Scientist: The target is the HTH-type transcriptional repressor NsrR: MLSQKAKYALKALLYLASQEENHISRTIEIAEGANIPKKFLEQILLDLKRAHFVSSKQGKMGGYYLVKSKNEITLADIHRLFDGAIALLPCASLNFYERCIDCKTESECSLRQGLVLIRDETLKAMEGITVASLVHK

The starting binder is a nanobody, numbered sequentially along its chain: QVKLQESGGGLVQPGESLTLSCAVSVRIDILIVTGWYRQAPGKQREMVASINFLGRAEYLDSVKGRFTVSRDNTKNTVKLQMNSLKPEDTAIYYCNALLNDRGTFEDYWGQGTQVTVSS

Where does it sit?

Colleague: On a largely helical surface, where the target's Ala51, His52, Phe53, Leu81 and Phe82 lie among the charged Asp47, Arg50, Asp77 and Arg80. All three of the binder's CDR loops take part. Every structure and outcome here is a computed prediction, not a measurement.

Scientist: Each design builds on the best so far, the incumbent. What do you predict L54M+E58Y does to target engagement?

Colleague: Probably weakens it, so the starting design stays. In CDR2, Leu54 rests against the target's Phe53, Lys68 and Asp77, whereas methionine keeps only Asp77. Binder Tyr58 meets target His52 as the glutamate does. The reduced packing may matter, though CDR1 also loses contacts.

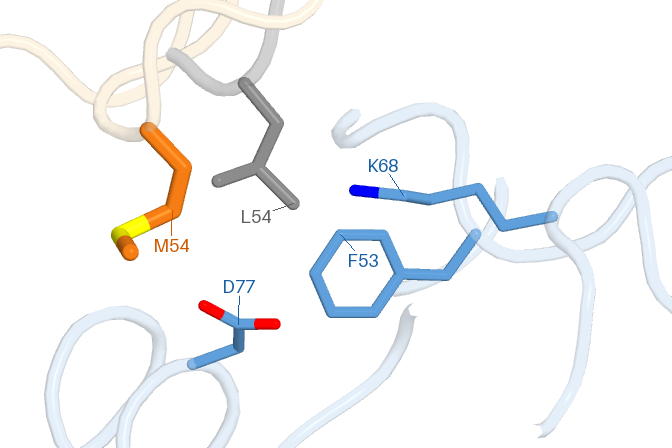
L54M near target Phe53, Lys68 and Asp77, with the old side chain gray, the new one orange and target residues blue. The close-ups each come from a single predicted structure, whose polar contacts are dashed; the discussion ignores those that don't recur across predictions.

Scientist: Would you expect D29E+N52Q to loosen the binder's hold?

Colleague: Yes, the predicted hold loosens. Both longer side chains preserve their positions' contacts, but target His52 loses its hydrogen bond with binder Ser50 and its packing with binder Arg56. Perhaps the extra length unsettles those neighbours, outweighing new contacts elsewhere.

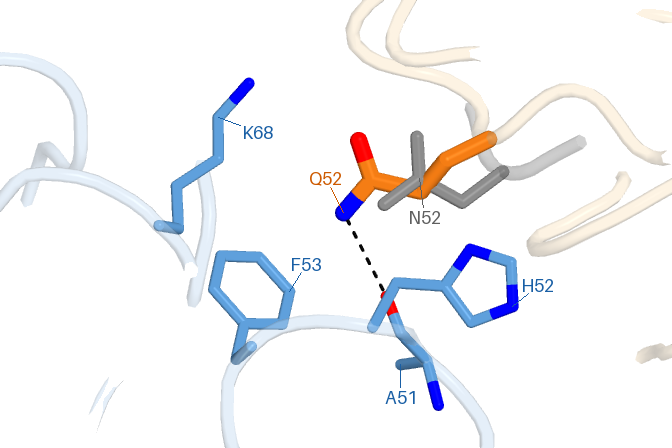
N52Q near target Ala51, His52, Phe53 and Lys68.

Scientist: Does L54N+R56L make this a weaker binder?

Colleague: No, predicted binding is about the same, and the incumbent stays. Binder Asn54 retains only target Lys68, while Leu56 keeps target His52 but gives up the arginine's packing and backbone hydrogen bond at Val67. The contacts don't explain why this costs so little.

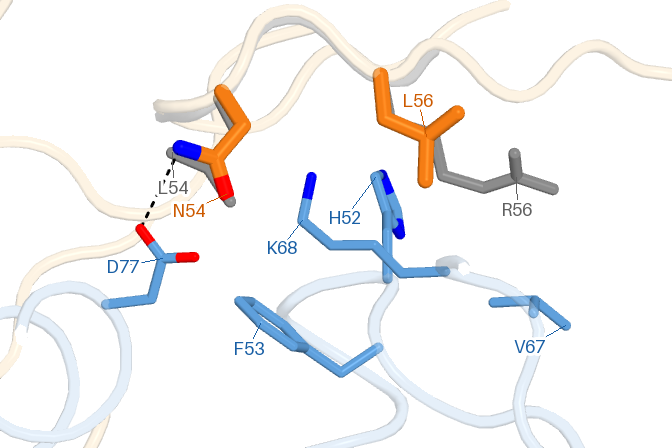
L54N+R56L near target His52, Phe53, Val67, Lys68 and Asp77.

Scientist: Is it correct to say that I30S+I32Y outperforms the incumbent?

Colleague: No, it is predicted to underperform badly. In the incumbent's CDR1, Ile30 touches target Asn95, and Ile32 lies against target Ala51 and Leu81. The mutant cannot be placed reliably. Tyrosine may be too bulky for that nonpolar spot, but either mutation could be responsible.

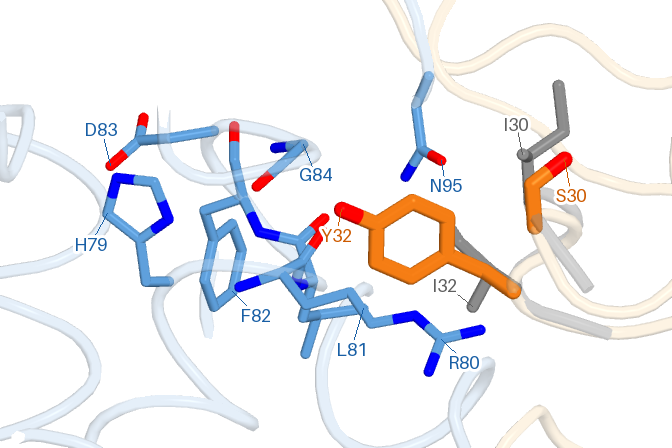
I30S+I32Y laid onto the earlier design's pose, near target Arg80, Leu81 and Asn95.

Scientist: What should E58D+R102S do to engagement?

Colleague: Probably nothing much, so neither is kept. The binder's shorter Asp58 only grazes target His52, and its position 102 has no stable partner as arginine or serine. Some contacts elsewhere lapse at no evident cost.

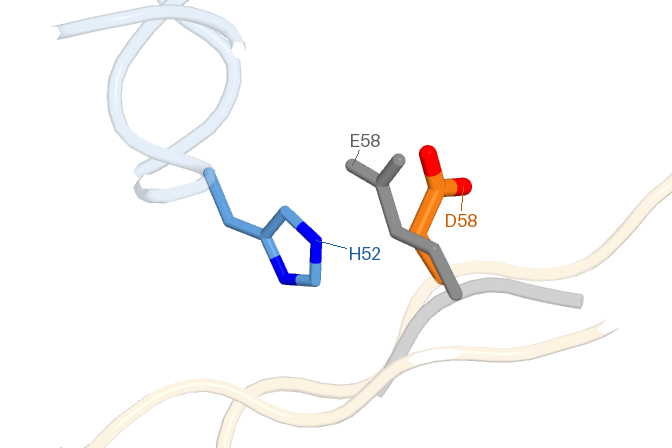
E58D beside target His52.

Scientist: Would you expect I30S+L98W to loosen the hold?

Colleague: No, the predicted hold tightens greatly, and this becomes the incumbent. In CDR3, Leu98 reaches only target Arg50, while tryptophan spans Asp47, Arg50 and Ala51. Binder Asn96 also gains a hydrogen bond to that arginine, and Ser30 largely lets go of target Asn95. A broad aromatic ring suits an arginine's flat charged group, so I suspect the tryptophan, although the mutations come together.

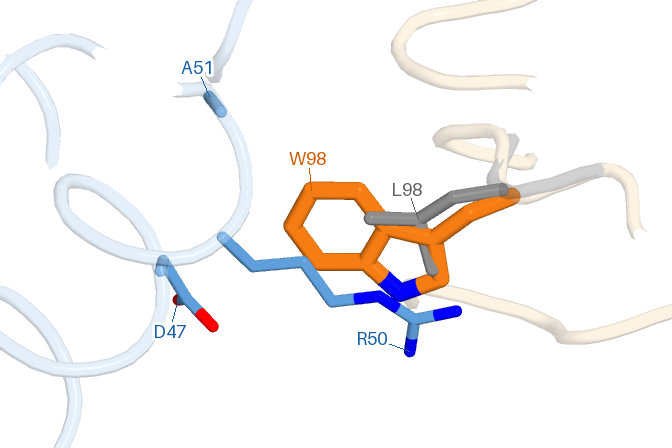
L98W near target Asp47, Arg50 and Ala51.

Scientist: Does S50R+F53D make it a weaker binder?

Colleague: Yes, far weaker in the prediction, with no dependable pose. In the incumbent, binder Ser50 hydrogen-bonds to target His52, and binder Phe53 nestles against the target's Phe53, Asp77 and Arg80. Arginine may crowd the histidine, while aspartate would replace a ring with a negative charge near Asp77.

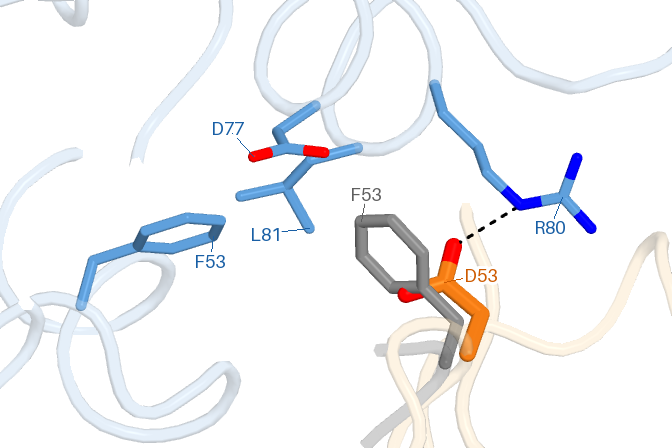
F53D near target Phe53, Asp77, Arg80 and Leu81.

Scientist: Does R27Q+D29F outperform the incumbent?

Colleague: No, it is predicted to fall far short. Binder Arg27 only brushes target Leu94, but Asp29 makes backbone hydrogen bonds with target Arg80 and Asn95. Neither replacement keeps a lasting contact. Plausibly CDR1 shifts, which is how a side-chain change can cost backbone bonds.

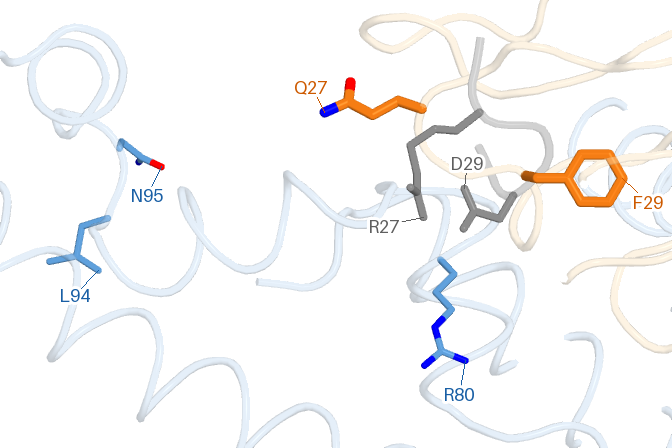
R27Q+D29F near target Arg80, Leu94 and Asn95.

Scientist: What is your prediction for engagement with L31D+F53K?

Colleague: Probably much weaker, and the binder's placement becomes uncertain. Its Leu31 hardly reaches target Arg80, whereas its Phe53 is well packed. Designs with either charge at binder position 53 now fare poorly, suggesting a need for a hydrophobic ring, though each carries a second mutation.

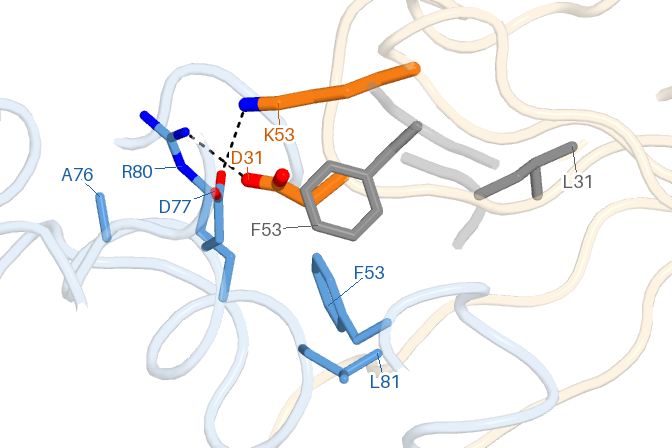
L31D+F53K near target Phe53, Asp77, Arg80 and Leu81.

Scientist: Would N100Y+D107R loosen the hold?

Colleague: Yes, the modelled hold loosens sharply, leaving no trustworthy pose. In the incumbent's CDR3, Asn100 hydrogen-bonds to the backbone of target Leu81 and Phe82, and Asp107 forms a salt bridge with target Arg50. Tyrosine is unlikely to reproduce those bonds, and arginine would bring like charges together. Either could hurt.

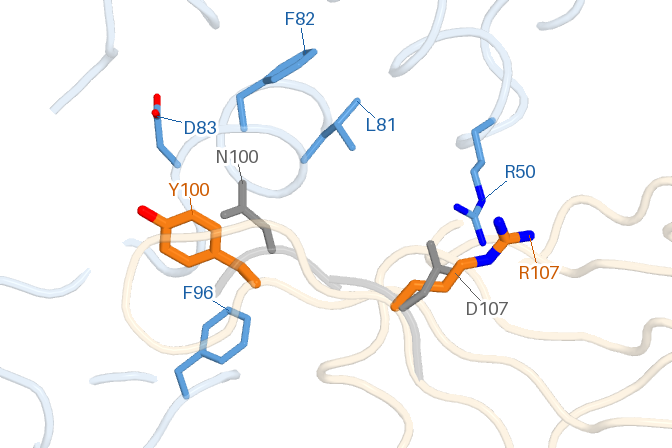
N100Y+D107R laid onto the earlier design's pose, near target Arg50, Leu81 and Phe82.

Scientist: Does E58D+N100D weaken binding?

Colleague: Yes, predicted binding is far weaker. Binder Asp58 slips back from target His52, and Asp100 loses the bonds to the target's Leu81 and Phe82 backbone. Since E58D is tolerated in an earlier design, suspicion falls on N100D. Asparagine's amide can donate hydrogen bonds to backbone carbonyls, which the similarly sized aspartate cannot.

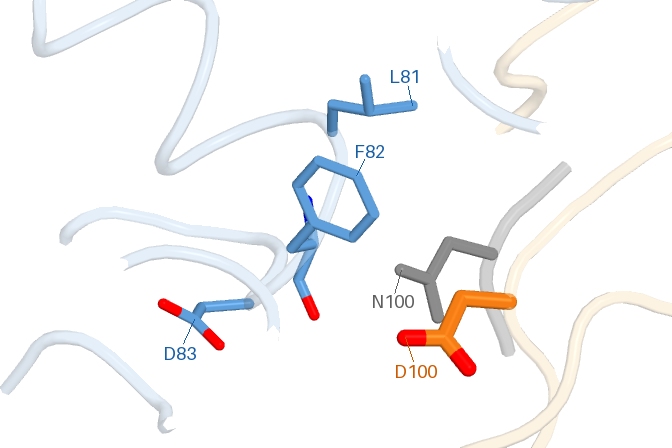
N100D near target Leu81, Phe82 and Asp83.

Scientist: Is it fair to say that D29E+L31F outperforms the incumbent?

Colleague: No, it is predicted to be on par, so the incumbent stays. Binder Glu29 keeps the backbone bond with target Arg80 but not Asn95, and Phe31 skims Arg80 as lightly as the leucine does. Added packing by binder Ile32 and Trp98 may offset the loss.

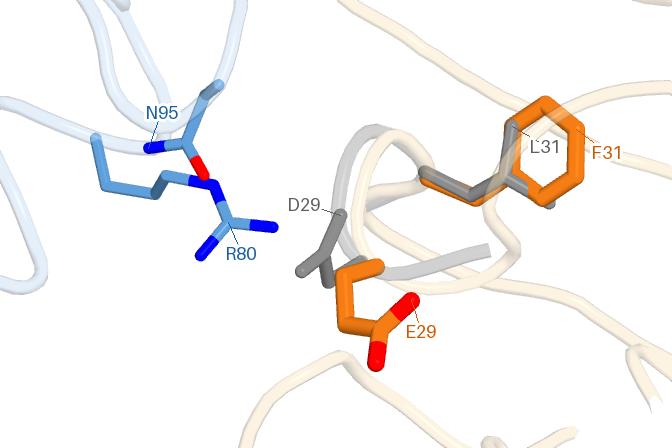
D29E+L31F near target Arg80 and Asn95.

Scientist: What consequence do you predict for I32L+F53W?

Colleague: Probably stronger engagement, and both mutations carry forward. Binder Leu32 adds target Arg80 to the isoleucine's Leu81 contact. Binder Trp53 keeps the target's Phe53, Asp77 and Arg80 and extends to Leu81, which binder Trp98 now reaches too. Fuller burial of that leucine may explain the gain, even as binder Leu54 leaves target Lys68.

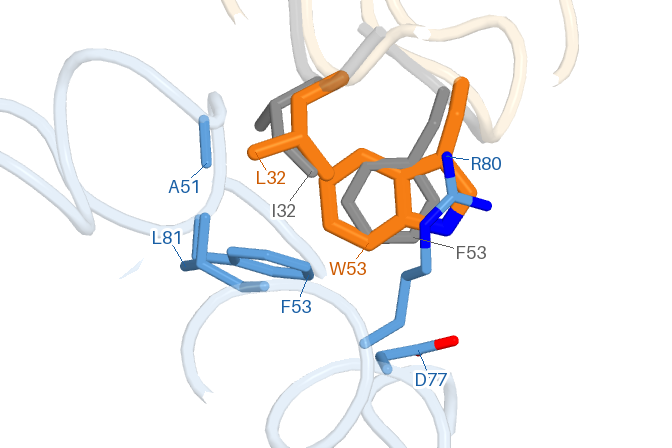
I32L+F53W near target Phe53, Asp77, Arg80 and Leu81.

Scientist: Would you expect S30T+W98Y to loosen the hold?

Colleague: Yes, it is expected to loosen greatly. Binder Trp98 covers target Asp47, Arg50, Ala51 and Leu81, but tyrosine retains only Arg50. Binder Thr30 picks up target Phe96, apparently without compensating. This suggests that ring size at position 98 matters beyond being aromatic.

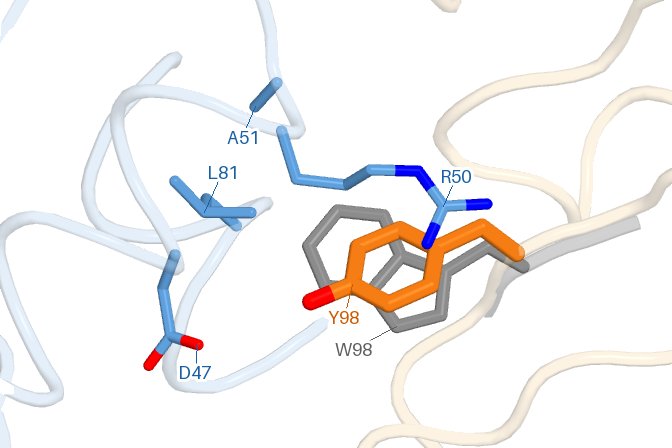
W98Y near target Asp47, Arg50, Ala51 and Leu81.

Scientist: Does R56S+E58M make it a weaker binder?

Colleague: No, a stronger one by prediction, and it becomes the incumbent. Binder Ser56 gives up the arginine's contacts with target Val67 but adds backbone and side-chain hydrogen bonds with His52. Binder Met58 keeps the glutamate's His52 contact and takes over the Val67 packing. The pair may be complementary, with a small polar residue for the histidine and a nonpolar one for the valine.

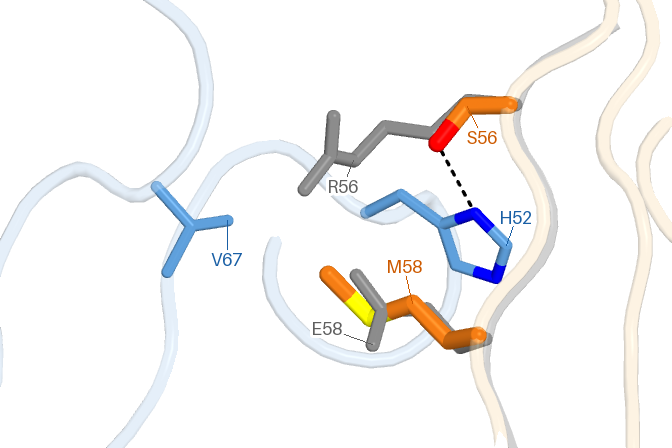
R56S+E58M near target His52 and Val67.

Scientist: Is it correct that A57R+W98Q outperforms the incumbent?

Colleague: No, it is predicted to underperform. Binder position 57 scarcely meets target His52 either way. Binder Gln98 keeps target Arg50 but loses Asp47, Ala51 and Leu81, again suggesting that tryptophan's breadth counts.

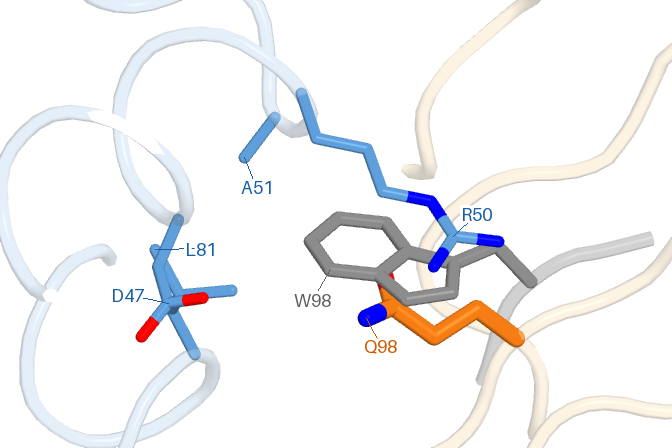
W98Q near target Asp47, Arg50, Ala51 and Leu81.

Scientist: Which design is best overall?

Colleague: The one carrying I30S+I32L+F53W+R56S+E58M+L98W, which has a confidently modelled interface and is predicted to bind far better than the start. Its sequence is: QVKLQESGGGLVQPGESLTLSCAVSVRIDSLLVTGWYRQAPGKQREMVASINWLGSAMYLDSVKGRFTVSRDNTKNTVKLQMNSLKPEDTAIYYCNAWLNDRGTFEDYWGQGTQVTVSS

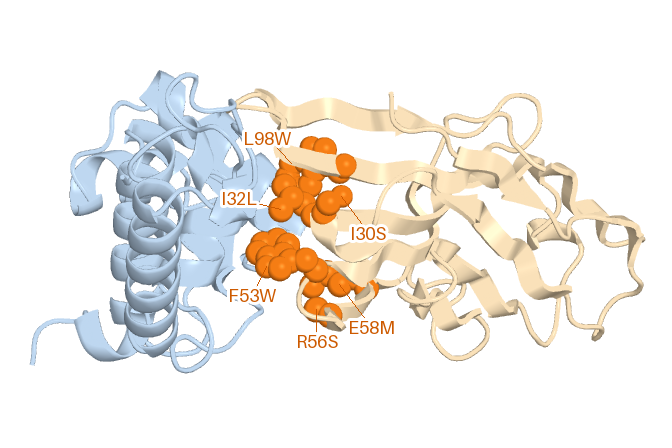
The whole final complex, with the target pale blue, the binder pale orange and side chains that differ from the start as orange spheres.

Scientist: So what does this target want from a binder?

Colleague: The predictions favor broad aromatic side chains at binder positions 53 and 98. One tryptophan covers the target's Phe53, Asp77 and Arg80, the other its Asp47 and Arg50, and both reach Ala51 and Leu81. An aliphatic residue at binder position 32 joins them on Leu81.

Around target His52, they favor the binder's compact polar Ser50, Asn52 and Ser56, with nonpolar Met58 extending to target Val67. They also favor keeping binder Asn100 against the target's backbone, Asp107 paired with target Arg50, and an acidic residue at position 29 that preserves the backbone bond to target Arg80.

Because the mutations come in pairs, these individual roles are inferences. With that caution, the predictions argue against a charge at binder position 53, a smaller residue at 98, much greater bulk at 32 or 50, losing the amide at 100, or reversing the charge at 107.